Biochemist: The target is the ribosome maturation factor RimM: MEKDMEKLRLGKVTAAVGLKGELRVYPYTDYKEKFEEIDYVLIDERRFPIEKVRYMKDMAVLKLSGIDDRTGAEGYKGKELFIFRKDAPPLPEDTYYVKYLIGLDVLDEEGKRVGRLKEVMLYEAHDIYMIEPDDGEKPFPVPAVEEFIKEVDLEKKVIIVRLIEGLREL

The starting binder is a nanobody, numbered sequentially along its chain: EVQLVESGGGLVQPGGSLRLSCAASGGTLNDGIGGWFRQAPGKEREFVAAIMSLIGRTAYADSVKGRFTISADNSKNTAYLQMNSLKPEDTAVYYCAKANGDDGYDWGQGTLVTVSS

Structural biologist: Every structure and binding effect we discuss is a computational prediction; none is a laboratory measurement.

Biochemist: The binder's Leu54, in CDR2, rests against RimM's Tyr123, Ala125, His126 and Ile128. Does Leu54Met improve predicted binding, or is it a liability?

Structural biologist: It is predicted to improve binding, so this mutant becomes the current lead. Methionine keeps those contacts except Ala125, while the binder's Asp31 and Asp103 gain backbone hydrogen bonds with RimM's His126 and Arg162, respectively. The benefit may come from that resettling.

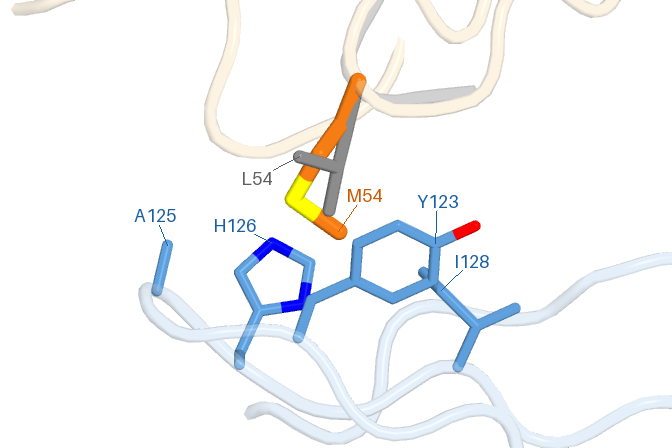
Leu54Met beside RimM's Tyr123, Ala125, His126 and Ile128, with the old side chain gray, the new one orange and target residues blue. In every panel, a dashed line is a polar contact in that particular model; some don't hold up in repeat predictions, and the text doesn't count them.

Biochemist: Next door, Ile55 lies against the target's Tyr123, Ile128 and Pro141. Does the Ile55Phe mutant hold on as well as the current lead?

Structural biologist: No, it is predicted to hold on far less well, and no reliable bound structure emerges. Both residues are hydrophobic, so shape is the likely problem: a broad ring may not fit where branched isoleucine does.

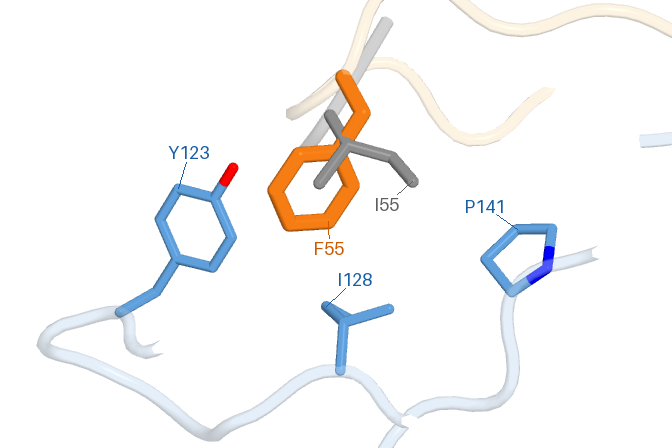
Ile55Phe with RimM's Tyr123, Ile128 and Pro141.

Biochemist: Take Gly32Met and Ile33Tyr in CDR1 with Arg57Val and Ala59His in CDR2. Gly32 grazes RimM's Pro143, and Ile33 nestles among its Pro143, Phe148, Ile164 and Leu170. Arg57 contacts Leu170, and Ala59 meets Glu169 and Leu170. Weaker or stronger?

Structural biologist: Much weaker, the predictions say, with no convincing placement on RimM. Larger side chains could crowd this hydrophobic patch, but no single mutation can be blamed.

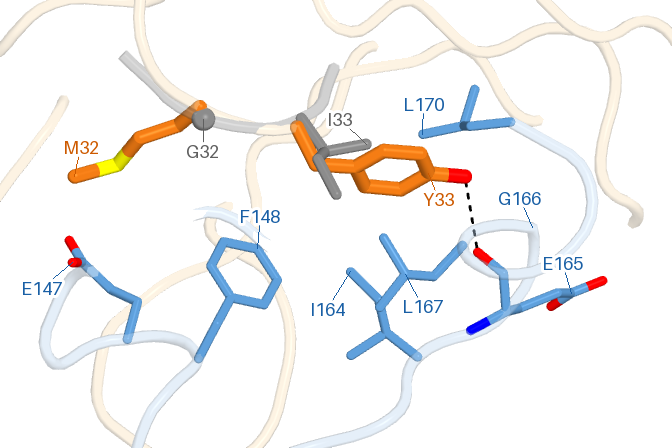
Ile33Tyr and Gly32Met near target residues including Phe148, Ile164 and Leu170.

Biochemist: Arg57 both leans on RimM's Leu170 and hydrogen-bonds to its backbone. Would you keep Arg57Ser or drop it?

Structural biologist: Drop it; predicted binding suffers badly, and the complex becomes uncertain. Serine is probably too short to replace either arginine's packing or its long-reaching hydrogen bond.

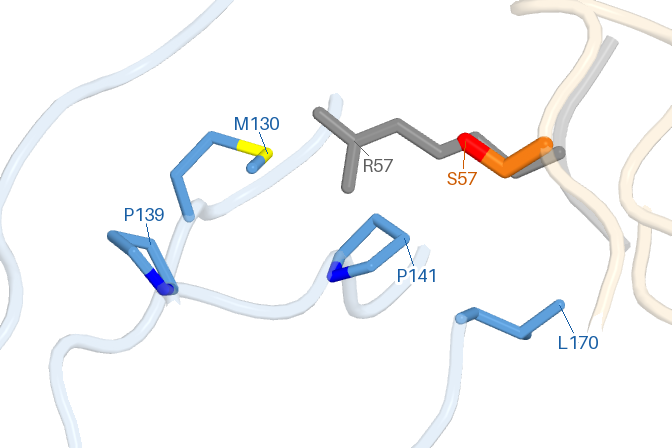
Arg57Ser with RimM's Met130, Pro139, Pro141 and Leu170.

Biochemist: In CDR3, Gly104 makes a backbone hydrogen bond with the target's Arg162. Is Gly104Arg an improvement or a regression?

Structural biologist: A predicted regression. The new arginine finds no lasting partner. The binder's Gly101 picks up a backbone bond to Arg162, but Asn100 loses its own, and Ala99 leaves RimM's Phe148. The loop may need glycine's conformational freedom, and a positive charge near Arg162 could add to the trouble.

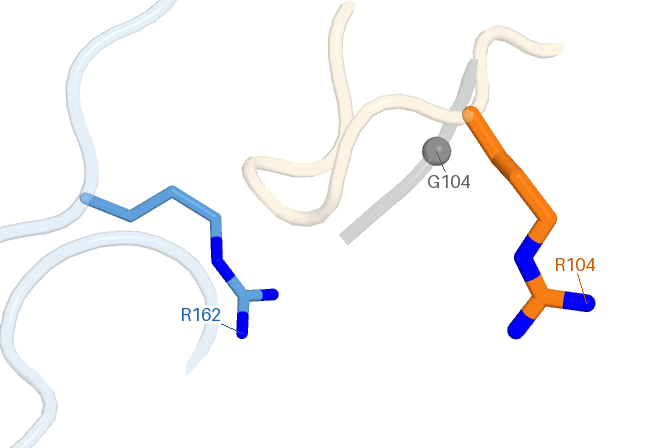
Gly104Arg beside RimM's Arg162.

Biochemist: Now Ile33Val, Ala99Ile, Gly101Tyr and Gly104Tyr. Ile33 sits in its hydrophobic patch, Ala99 touches RimM's Phe148 and Ile164, Gly101 skims its Glu147 and Lys150, and Gly104 bonds to Arg162. Is this mutant predicted to bind worse than the current lead?

Structural biologist: Yes, it is expected to bind far worse, with no dependable binding mode. Trimming Ile33 while loading CDR3 with bulk may spoil the fit, though the effects can't be separated.

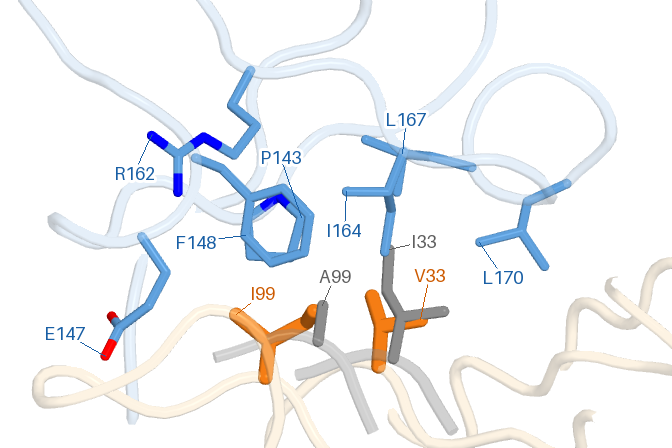
Ile33Val and Ala99Ile among target residues including Pro143, Phe148, Ile164 and Leu170.

Biochemist: Ala99, at the start of CDR3, touches the target's Phe148 and Ile164. Does Ala99Pro help or hurt?

Structural biologist: It helps in the predictions, and this is now the current lead. Proline keeps Phe148 but lets go of Ile164, and the backbone hydrogen bond with RimM's His126 passes from the binder's Asp31 to Gly32. Extra packing doesn't explain the gain; proline may steady the base of the loop.

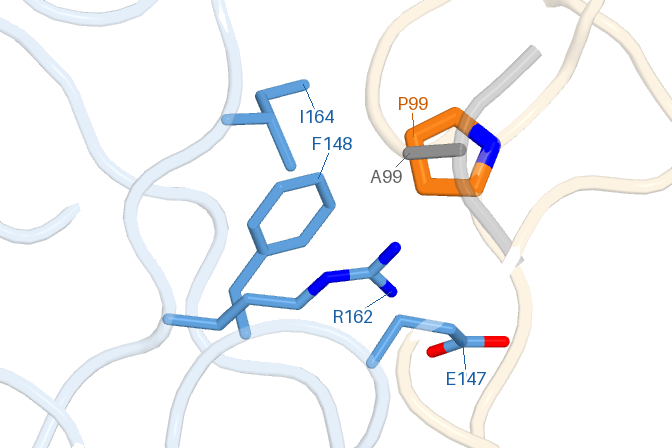
Ala99Pro with RimM's Glu147, Phe148, Arg162 and Ile164.

Biochemist: Further along, Gly101 only brushes RimM's Glu147 and Lys150. Does Gly101Pro hold on as well?

Structural biologist: Yes, about as well by prediction, so the current lead keeps its glycine. Proline settles against the target's Glu146 and Glu147 and makes a backbone hydrogen bond with Lys150. Those additions bring no clear benefit, perhaps because this charged surface offers a nonpolar ring little.

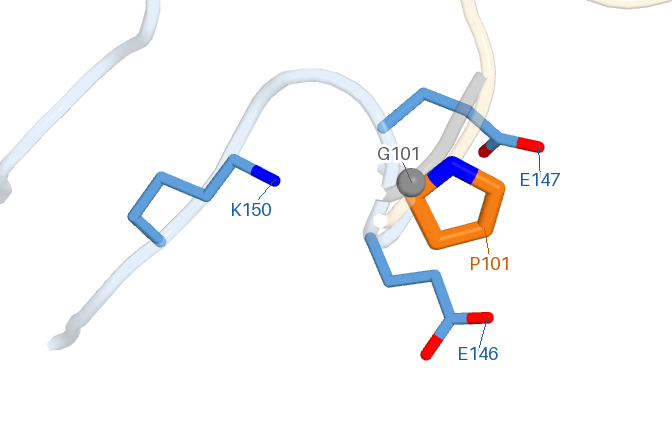
Gly101Pro with RimM's Glu146, Glu147 and Lys150.

Biochemist: Consider Gly32Ile, Ile33Thr, Arg57Leu and Pro99Ala. Gly32 bonds to RimM's His126, Ile33 fills the patch around Phe148, Arg57 engages Pro141 and Leu170, and Pro99 meets Phe148. Is predicted binding weaker or stronger than the current lead's?

Structural biologist: It is predicted to be far weaker, and the mutant's position on the target is unresolved. Threonine brings a hydroxyl into a greasy site, and leucine lacks arginine's hydrogen-bonding tip. Either could contribute, as could the other mutations.

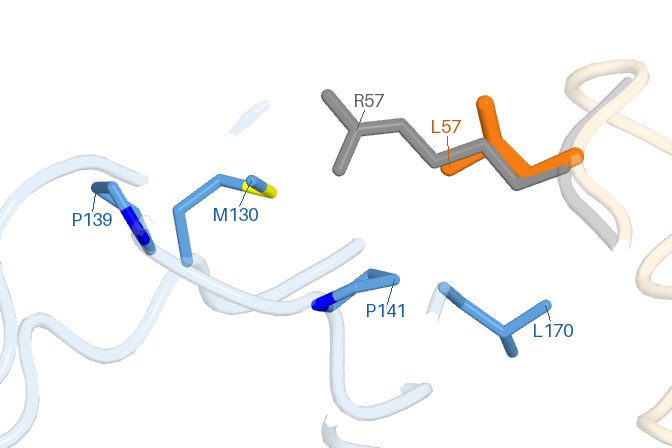
Arg57Leu with RimM's Met130, Pro139, Pro141 and Leu170.

Biochemist: What about Gly32Ala, Ile55Leu, Thr58Val and Tyr105Glu? Gly32 has its His126 bond, and Ile55 contacts RimM's Tyr123 and Pro141. Thr58 sits at the fringe of the target's Glu169 and Leu170, and Tyr105 at the fringe of its Arg162, Ile164 and Glu165. Keep or drop?

Structural biologist: Drop it; computed binding falls sharply, leaving no trustworthy complex. Most of these mutations look mild, but replacing an aromatic ring with an acid near RimM's Glu165 could be costly. This mutant alone can't tell us.

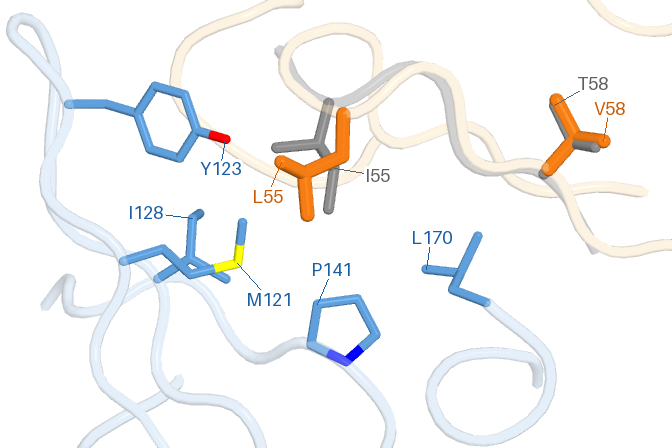
Ile55Leu and Thr58Val near target residues including Tyr123, Ile128, Pro141 and Leu170.

Biochemist: Here Ile55Phe joins Ala59Lys, Asn100Ser and Gly104Ala. Ile55 meets RimM's Tyr123 and Pro141, Ala59 lies against its Gly166, Glu169 and Leu170, and Asn100 and Gly104 make backbone bonds with Arg162. Improvement or regression?

Structural biologist: A large predicted regression, without a credible bound arrangement. Ile55Phe was damaging alone and may be enough to explain it, so we learn little about the others.

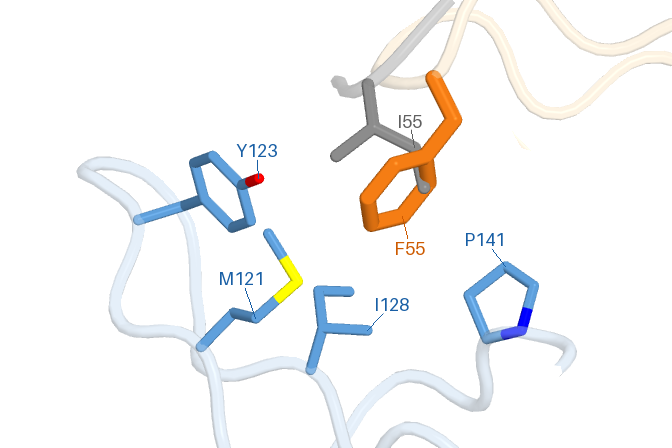
Ile55Phe with RimM's Met121, Tyr123, Ile128 and Pro141.

Biochemist: Pro99 rests on the target's Phe148. Is Pro99Tyr expected to bind worse than the current lead?

Structural biologist: Yes, it is modelled as worse. Tyrosine reaches RimM's Glu147, Phe148 and Ile164 and hydrogen-bonds to Arg162. However, the binder loses the backbone bonds from Gly32 to His126 and from Asn100 to Arg162. The large ring seems to win its contacts by displacing its neighbors.

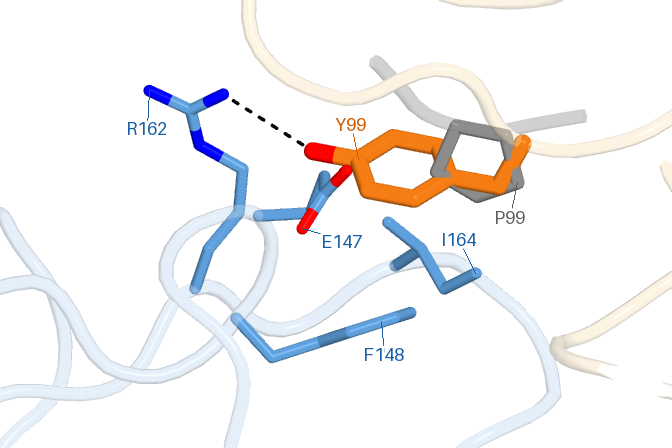
Pro99Tyr with RimM's Glu147, Phe148, Arg162 and Ile164.

Biochemist: Now Ile33Ala, Met52Asn, Ala59His and Asp103Asn. Ile33 and CDR2's Met52 share RimM's Pro143 and Leu170, and Ala59 also touches Leu170. Asp103 forms a salt bridge with the target's Lys150 and a backbone bond with Arg162, but sits near its like-charged Glu109. Is the combination an asset or a liability?

Structural biologist: A severe liability in the predictions, which can't place it with any certainty. Alanine and asparagine probably strip hydrophobic cover from the center, and neutralizing Asp103 gives up a salt bridge along with the repulsion. Their shares are unknown.

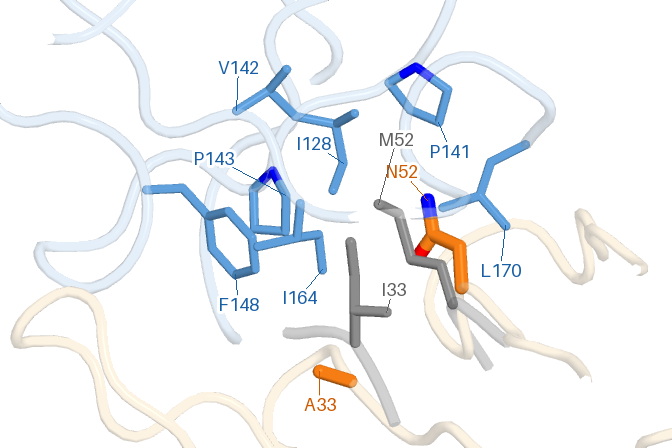
Met52Asn and Ile33Ala, overlaid on the current lead's pose, near target residues including Pro141, Pro143, Phe148 and Leu170.

Biochemist: Tyr105, in CDR3, makes only glancing contact with RimM's Arg162, Ile164 and Glu165. Does Tyr105Arg hold on as well?

Structural biologist: No, its predicted hold is far poorer, and no clear docking remains. Such light contacts don't explain so large a loss. Tyrosine may support the loop's shape, which a flexible, charged side chain might not do.

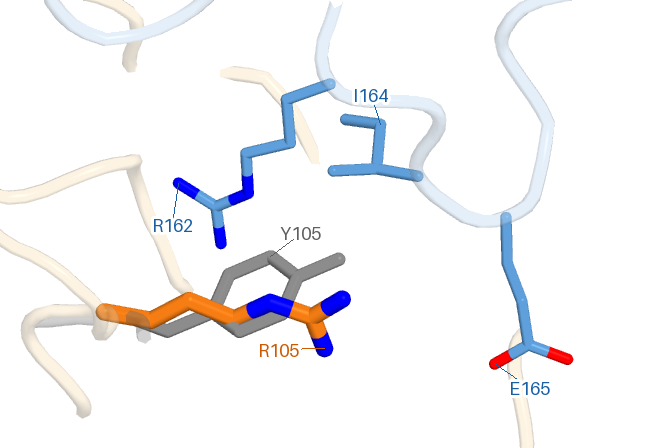
Tyr105Arg, overlaid on the current lead's pose, with RimM's Arg162, Ile164 and Glu165.

Biochemist: Take Asp31Thr, Gly34Thr, Met52Leu and Met54Leu. In CDR1, Asp31 just reaches RimM's His126, and Gly34 has no consistent contact. Met52 lies on the target's Pro141, Pro143 and Leu170, and Met54 on its Tyr123, His126 and Ile128. Weaker or stronger?

Structural biologist: Stronger, the predictions say, so all four mutations enter the current lead. Thr31 packs against His126, Leu52 adds Ile128, and Leu54 regains Ala125. Thr34 still makes no lasting contact, and the binder's Arg57 slips off Pro141. Snugger hydrophobic packing is plausible, but no mutation earns the credit alone, particularly as methionine was preferred at 54 earlier.

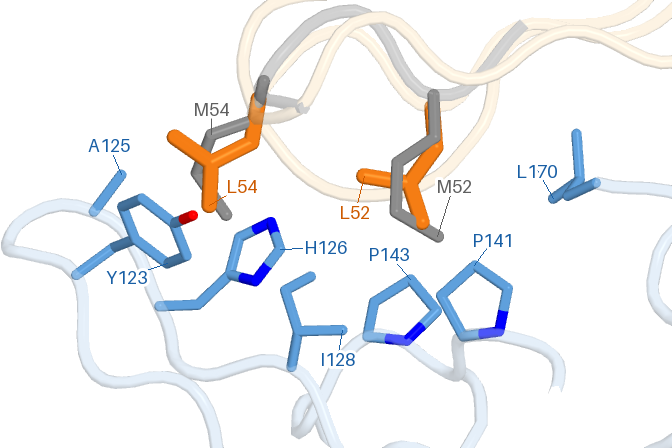
Met52Leu and Met54Leu among target residues including Tyr123, His126, Ile128, Pro141 and Pro143.

Biochemist: Gly32 still makes its backbone hydrogen bond with the target's His126. Would you keep Gly32Tyr?

Structural biologist: I'd drop it; predicted binding suffers. Tyrosine loses that bond and merely grazes His126. The binder's Thr31 also comes off His126, although Pro99 gains RimM's Ile164. A bulky side chain probably keeps CDR1 from approaching closely.

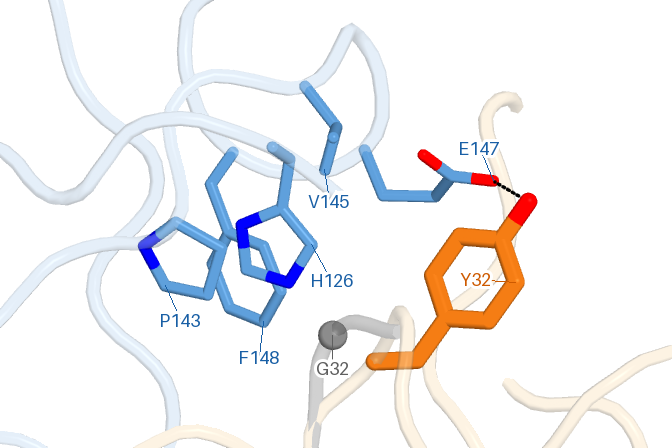
Gly32Tyr with RimM's His126, Pro143, Val145, Glu147 and Phe148.

Biochemist: And Gly104, with its backbone bond to RimM's Arg162: is Gly104Phe a step forward or back?

Structural biologist: A predicted step back. The bond survives, and the binder's Arg57, Asp103 and Tyr105 even gain packing against RimM's Pro141, Arg162 and Ile164, respectively. The contacts therefore don't account for the loss. Since arginine also fared worse here, I suspect the loop prefers glycine's freedom.

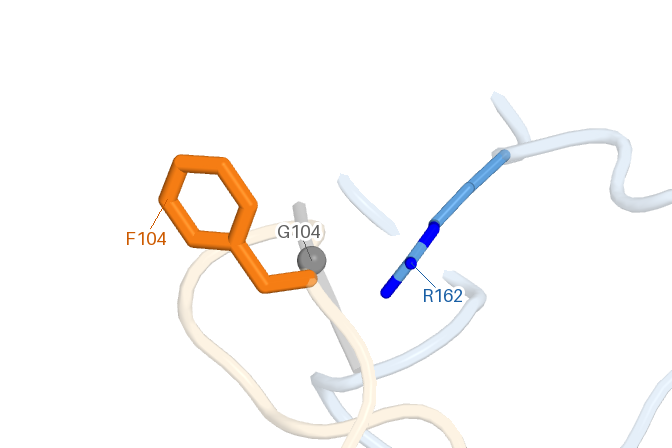
Gly104Phe beside RimM's Arg162.

Biochemist: Which design comes out best overall?

Structural biologist: The one carrying Asp31Thr, Gly34Thr, Met52Leu and Ala99Pro, with position 54 back to leucine. It is predicted to bind far better than the starting nanobody, with a confidently modelled interface: EVQLVESGGGLVQPGGSLRLSCAASGGTLNTGITGWFRQAPGKEREFVAAILSLIGRTAYADSVKGRFTISADNSKNTAYLQMNSLKPEDTAVYYCAKPNGDDGYDWGQGTLVTVSS

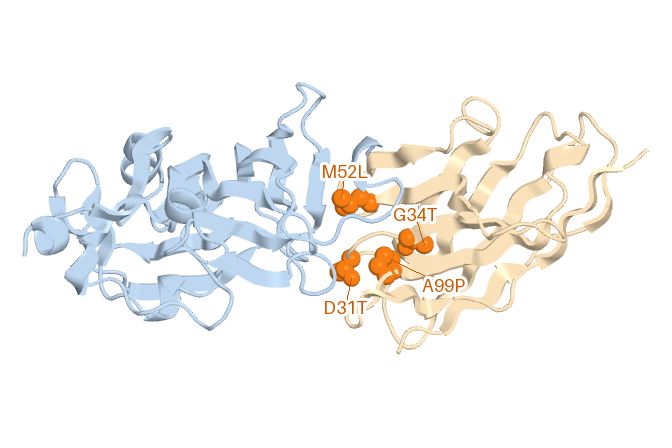
The whole final complex, with RimM pale blue, the binder pale orange and the side chains that differ from the start as orange spheres.

Biochemist: So what does RimM want from a binder?

Structural biologist: The predictions favor aliphatic side chains over its hydrophobic surface. The binder's Ile33 and Leu52 cover the patch around RimM's Pro143 and Leu170, while Leu54 and Ile55 cover Tyr123 and Ile128. Position 54 also accepts methionine. At the edge, the binder's Phe47 and Ala59 lie against the target's Gly166, and long, hydrogen-bonding Arg57 holds Leu170. The case for Ile33, Leu52 and Ala59 rests on contacts and combined mutants, and for Phe47 on contacts alone.

They also favor loops that can approach closely: Gly32 for the backbone bond with RimM's His126, compact Pro99 against its Phe148, and Asn100, Asp103 and Gly104 for backbone bonds with its Arg162. Asp103 also pairs with the target's Lys150, and Tyr105 appears worth keeping despite its light contact.

They disfavor aromatic bulk at binder positions 32, 55, 99 and 104, arginine at 104 or 105, and shortening Arg57 to serine. On this target, extra contacts alone don't guarantee better predicted binding.